The target is a peptidase inhibitor from Streptomyces, and the sequence used here may be only one domain of the protein.

Target sequence: MAKRRRTARISVVLAAVAVLGTLTGTAQAGTTEARESSRQARAEQNCPSGYVCFWSRPYFRGIMRVYKNPRFHTCGWVPGHQARSVVNRDNQTWSFYGDVNCRAHVVTLSPGRSAANVLVRTWK

Starting design, a 67-residue minibinder: QGIFIEVLDGRHALLHLDDATLSPEEIARALREHRIPARQIPGANPAIFEVEDAAVEAHEELFERLQ

A model of the two together, with the target as the first chain:
Amino acid sequence: MAKRRRTARISVVLAAVAVLGTLTGTAQAGTTEARESSRQARAEQNCPSGYVCFWSRPYFRGIMRVYKNPRFHTCGWVPGHQARSVVNRDNQTWSFYGDVNCRAHVVTLSPGRSAANVLVRTWK
Amino acid sequence: QGIFIEVLDGRHALLHLDDATLSPEEIARALREHRIPARQIPGANPAIFEVEDAAVEAHEELFERLQ
Repeated sequence: MAKRRRTARISVVLAAVAVLGTLTGTAQAGTTEARESSRQARAEQNCPSGYVCFWSRPYFRGIMRVYKNPRFHTCGWVPGHQARSVVNRDNQTWSFYGDVNCRAHVVTLSPGRSAANVLVRTWK
Repeated sequence: QGIFIEVLDGRHALLHLDDATLSPEEIARALREHRIPARQIPGANPAIFEVEDAAVEAHEELFERLQ
């Protein structure tokens, strides 16, 4: 009985294969994260000072639209009516919302901050 | 690295040409080829073109290339 249960130890080794699959996923996630971090850094550099910059797709892809020197914190549509990534290079903090009335808060960005994967429609 | 698209009032956008971007002539040609109505803003340096934001939305692939 005890010697035949040595083959059950091989089954535990097969569970270690599942751990290797996890490591593979982690490595790919790390590579994707590095690429996304580089794109985020370039987006922050390319957004002009004094602007809030809005992309039509996540991770700073698609059409970039800029808003110069935003001043009034009344609820308004983001440029393009929807944005999936945002960079705040304005000197003010801005809050972004998923609904049309600035009620469903998504993210607040202080100066110099960005959001790489959001769905926002309004801001104040 | 290209043009900046500034949204004015939710209807119009300004295409700002940076020092390292395409020439005003090249941008104007690209807009004409795609039949996008555009007005060059008098006296602006660097050059600025006004277009409708709806045209930017309708021609995403073009504007991605110009940026």

The site centered on a target strand running from Met64 to Lys68, flanked by Pro48, Tyr51, Arg57, Gly62, Ile63 and Pro79. All structures and outcomes here were computed, so they describe the predicted quality of an interface with no experiment behind them.

The binder's first strand paired with that target strand: Ile5 and Val7 made backbone hydrogen bonds to target Val66, while Phe4 and Glu6 added side-chain packing. On the binder's second helix, Asp53 formed a salt bridge with target Arg65. Further along, binder Glu60, Glu64 and Gln67 met target Ile63, Gly62 and Met64, respectively. Each mutant was built on the best design so far, the baseline, and compared with it. Mutations always refer to the binder.

I5V/E6K ranked far lower than the starting design. The model could not place this mutant confidently. Valine can make the same backbone bond as Ile5, so the charge reversal near target Lys68 was a plausible culprit, although the two mutations were not separated.

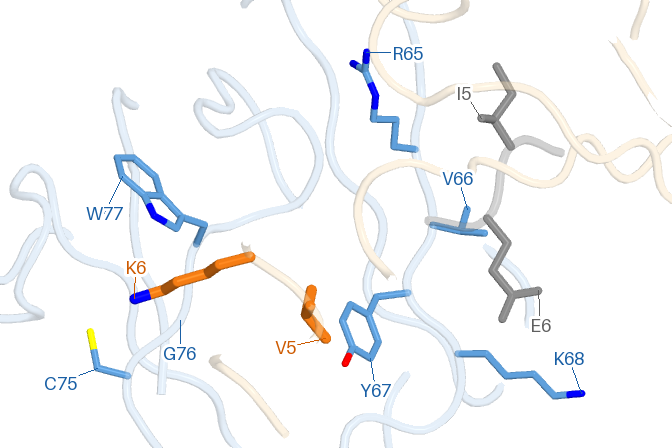
I5V/E6K laid onto the earlier design's pose near target Val66 and Lys68, with old side chains in gray, new ones in orange and target residues in blue. Throughout, dashed lines are the polar contacts of just the one model drawn; only those that persist from model to model count as bonds in the text.

E6Q was expected to reduce affinity. Gln6 rested against target Val66 just as Glu6 had. Because glutamine keeps the shape of glutamate but lacks its charge, the result suggested that the negative charge was useful here.

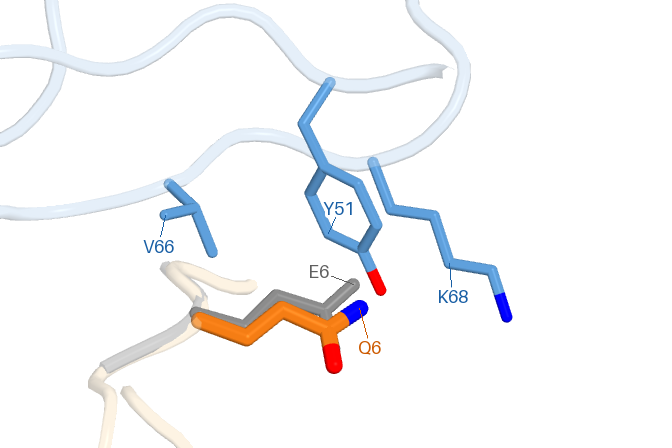
E6Q beside target Tyr51, Val66 and Lys68.

With E6V, computed binding went down sharply. No reliable pose remained. Valine usually suits a strand, but it offered neither the reach nor the charge with which Glu6 had lain across target Val66.

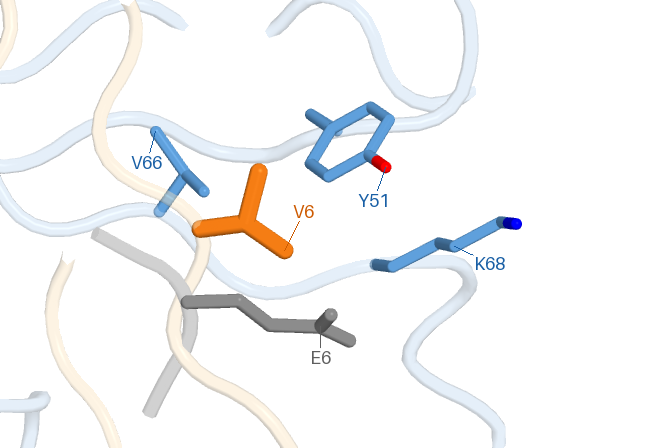
E6V with target Tyr51, Val66 and Lys68.

F4Y/I5Y ranked much lower. Phe4 had packed against target Pro48 and Met64, and Ile5 had paired with target Val66, but the mutant's placement was uncertain. The added bulk may have crowded the paired strands, and either tyrosine could have been responsible.

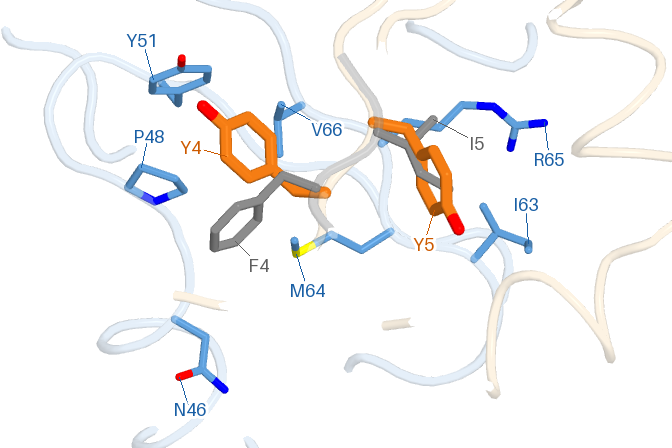
F4Y/I5Y superimposed on the earlier design's pose, near target Pro48, Met64 and Val66.

E6M/D53T/V56Q was expected to reduce affinity greatly. It too lacked a dependable pose. It removed two acids, including the partner of target Arg65, and made position 56 polar at the fringe of target Ile63. Losing charges that complemented the target was a reasonable explanation, though no single mutation could be blamed.

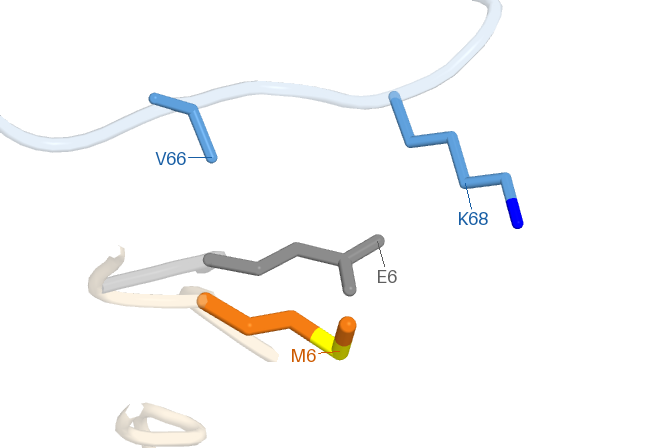
E6M placed on the earlier design's pose beside target Val66 and Lys68.

Computed binding went down with E64F. On the third helix, Phe64 touched target Gly62 as Glu64 had, and the ring found no further partner. With target Arg57 nearby, an acid probably suited this spot better than a hydrophobic group.

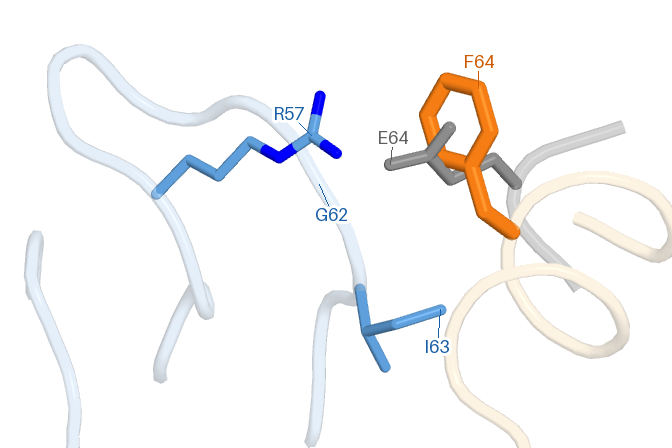
E64F next to target Arg57, Gly62 and Ile63.

The mutant I5V/V56L/F63K ranked far below the baseline. Its position on the target could not be resolved. Val56 and Phe63 had only grazed target Ile63, so the old contacts explained little. Replacing an aromatic ring with lysine may have disturbed the binder's own packing.

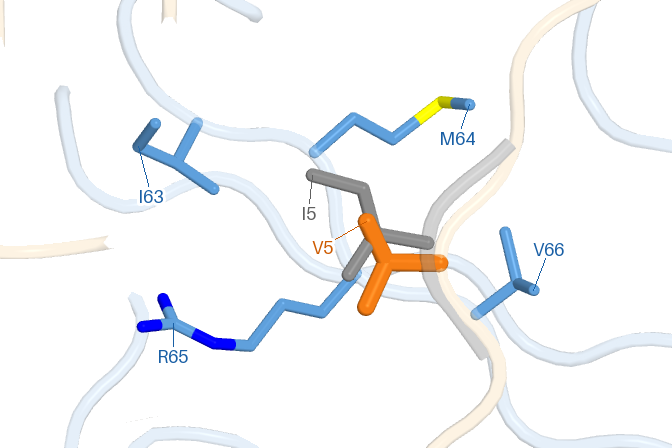
I5V overlaid on the earlier design's pose, alongside target Ile63 to Val66.

F4R was expected to enhance affinity greatly. Arg4, on the first strand, kept the contact with target Pro48 and exchanged target Met64 for Val66. Arginine's long, flexible chain can pack against nonpolar groups while its charged tip stays in water, which may have suited this position better than a rigid ring. The modest shift in contacts did not fully explain so large a gain. This mutant became the baseline.

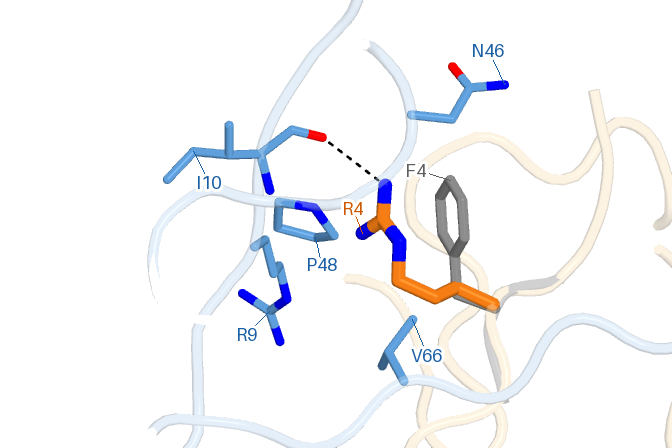
F4R near target Asn46, Pro48 and Val66, with the old binder laid onto the new pose.

E60D left computed binding essentially unchanged. The shorter acid still lay against target Ile63, and binder Val56 and Phe63 now packed there too. Side-chain length seemed to matter little at this point on the third helix, and the baseline kept Glu60.

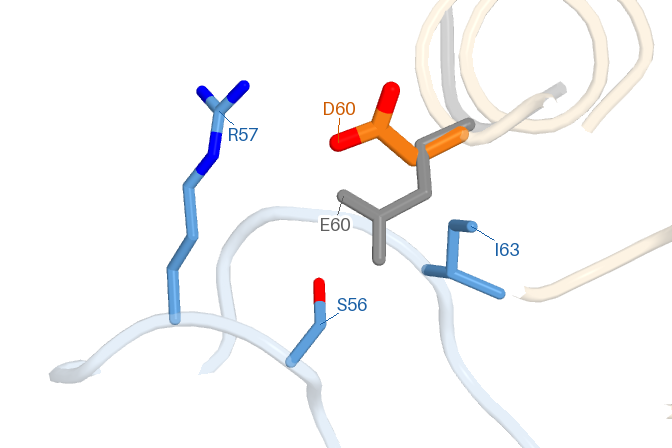
E60D beside target Ser56, Arg57 and Ile63.

E6W ranked far lower. Trp6 spread beyond target Val66 to Pro48 and Tyr51, while binder Gln67 lost its packing against target Met64. A broader contact surface apparently could not replace the acid, in keeping with the glutamine and valine results.

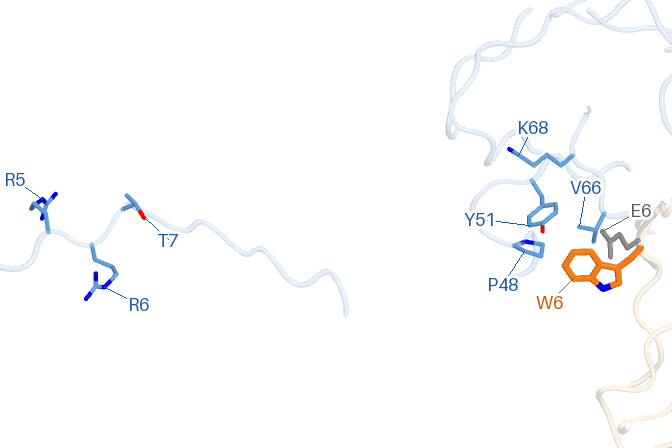
E6W among target Pro48, Tyr51, Val66 and Lys68.

With H16D, computed binding went down. Neither residue at this second-strand position touched the target consistently. Elsewhere, binder Val7 lost its packing on target Arg65, although Glu60 gained a salt bridge with target Arg57 and Val56 met target Ile63. Aspartate is poorly suited to strands, so the effect may have passed through the binder's fold.

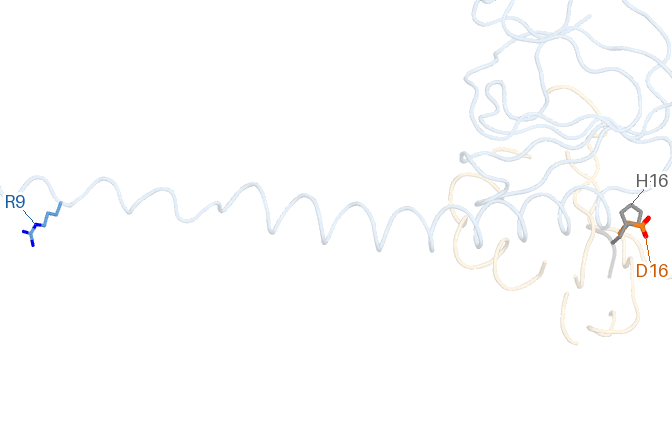
H16D shown with target Arg9.

E6F/V7R/D53E was expected to reduce affinity substantially. Phe6 reached the same three target residues as tryptophan had. Arg7 kept its backbone bond but traded target Arg65 and Pro79 for Tyr67, while Glu53 preserved the salt bridge to target Arg65. Losing the acid at position 6 and putting a positive charge near that arginine were both plausible costs.

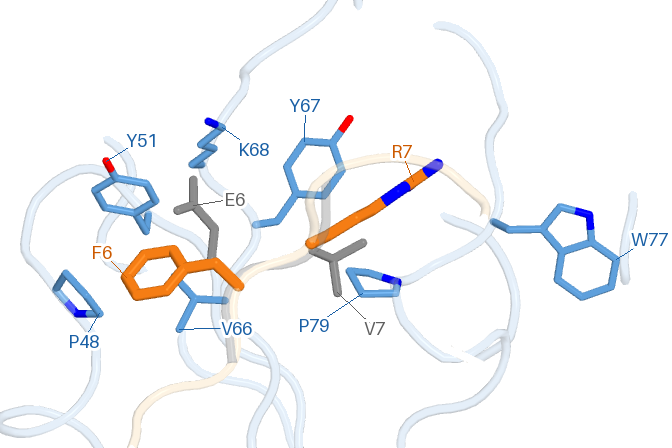
E6F and V7R near target Tyr51, Val66, Tyr67 and Pro79.

R4G/V7P ranked much lower than the baseline. Gly4, having no side chain, gave up target Pro48 and Val66. Pro7 still touched target Pro79 but lost the packing on Arg65 and the backbone bond to Val66, as expected of a residue with no amide hydrogen to donate. Both mutations probably weakened the strand's hold.

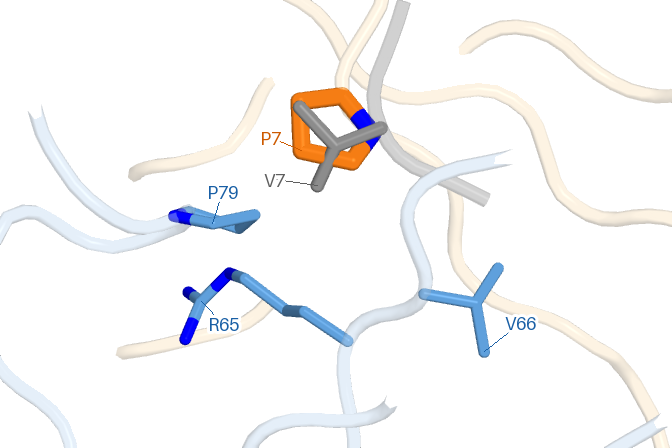
V7P beside target Arg65, Val66 and Pro79.

Computed binding went down steeply with E60I/F63W/E64D. No convincing pose emerged. In the baseline, Glu60 packed on target Ile63, Phe63 brushed it, and Glu64 formed a salt bridge with target Arg57. Isoleucine and aspartate favor helices less than glutamate does, and tryptophan needs more room, so the third helix may have fitted poorly as a whole.

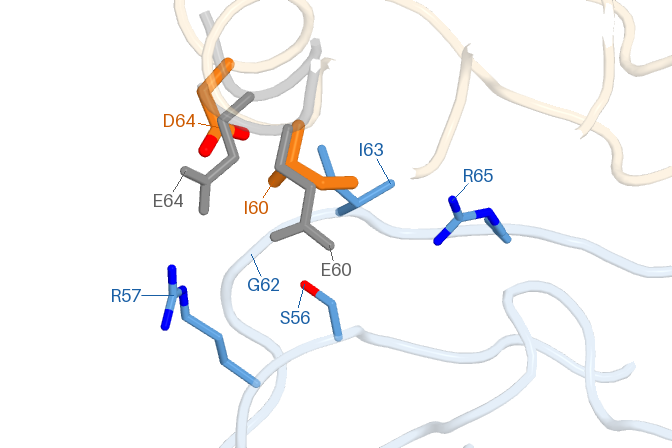
E60I and E64D laid onto the earlier design's pose near target Arg57, Gly62 and Ile63.

D9G/E57D/E60R ranked higher. On the second helix, Asp57 formed a salt bridge with target Arg65, which Glu57 had barely reached. Arg60 still packed on target Ile63, and Gly9, in a loop previously clear of the target, lightly touched Tyr67. Binder Val56 also settled against target Ile63 and Arg65, and Asp53 gained a hydrogen bond to that arginine. Closer engagement of target Arg65 may have driven the gain, but the three mutations shared the credit and were carried forward together.

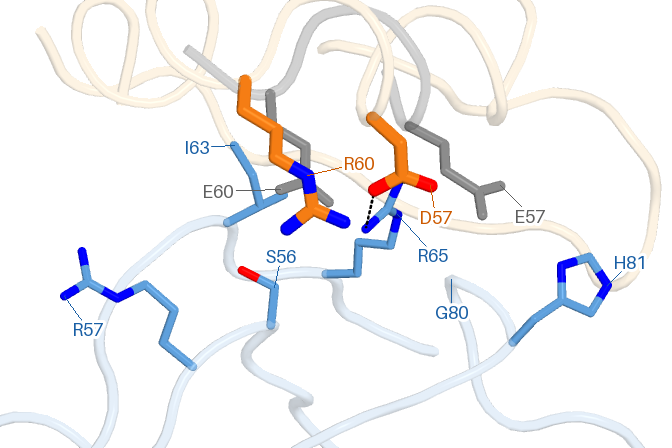
E57D and E60R with target Arg57, Ile63 and Arg65.

D53E/R60E was expected to enhance affinity. Glu53 let go of target Arg65 and only skimmed Pro79 and Gly80. The restored Glu60 took up a salt bridge to that arginine, alongside Asp57, while still packing on target Ile63. Binder Ile5 and Phe63 gained packing on Ile63 as Val56 and Glu64 lost it, and Val7 reached target Tyr67. The pair may have worked by repositioning the acids around target Arg65, and both mutations were kept.

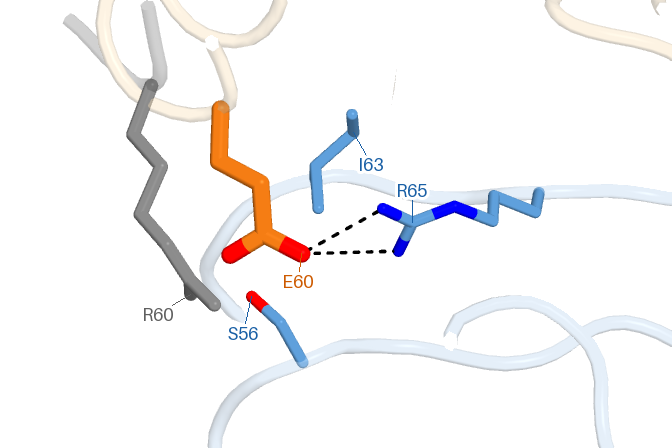
R60E beside target Ser56, Ile63 and Arg65.

That mutant was the best design overall. It differed from the start by F4R/D9G/D53E/E57D, ranked far higher, and had a confidently predicted interface.

Final design: QGIRIEVLGGRHALLHLDDATLSPEEIARALREHRIPARQIPGANPAIFEVEEAAVDAHEELFERLQ

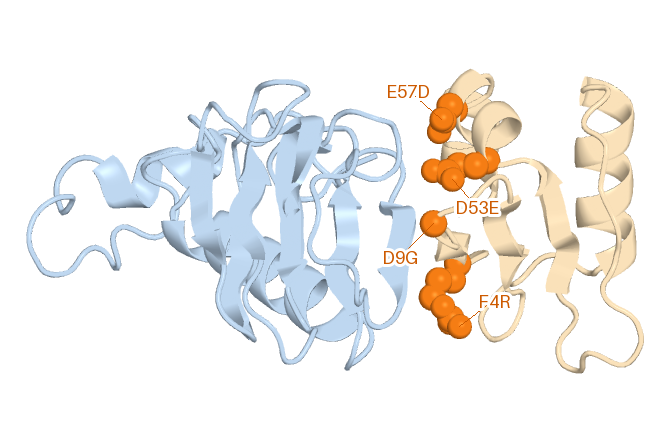
The whole final complex, with the target in pale blue, the binder in pale orange and side chains that differ from the start as orange spheres.

For this target, the predictions favored a binder strand paired with target Val66 through the backbones of positions 5 and 7. Isoleucine and valine there also packed against target Ile63, Arg65, Tyr67 and Pro79. Arginine was much preferred to phenylalanine at position 4, and glutamate outranked every replacement tried at position 6. On the helices, the favored arrangement put acids at 57 and 60 against target Arg65, phenylalanine at 63 on target Ile63, and glutamate at 64 facing target Arg57, with the terminal Gln67 bonded to the backbone of target Met64.

The predictions argued against removing the charge at position 6, even for extra aromatic packing, and against phenylalanine at 64 or aspartate at 16. Glycine at 4, changes at 5, and proline or arginine at 7 also looked worth avoiding, though these appeared only in combined mutants.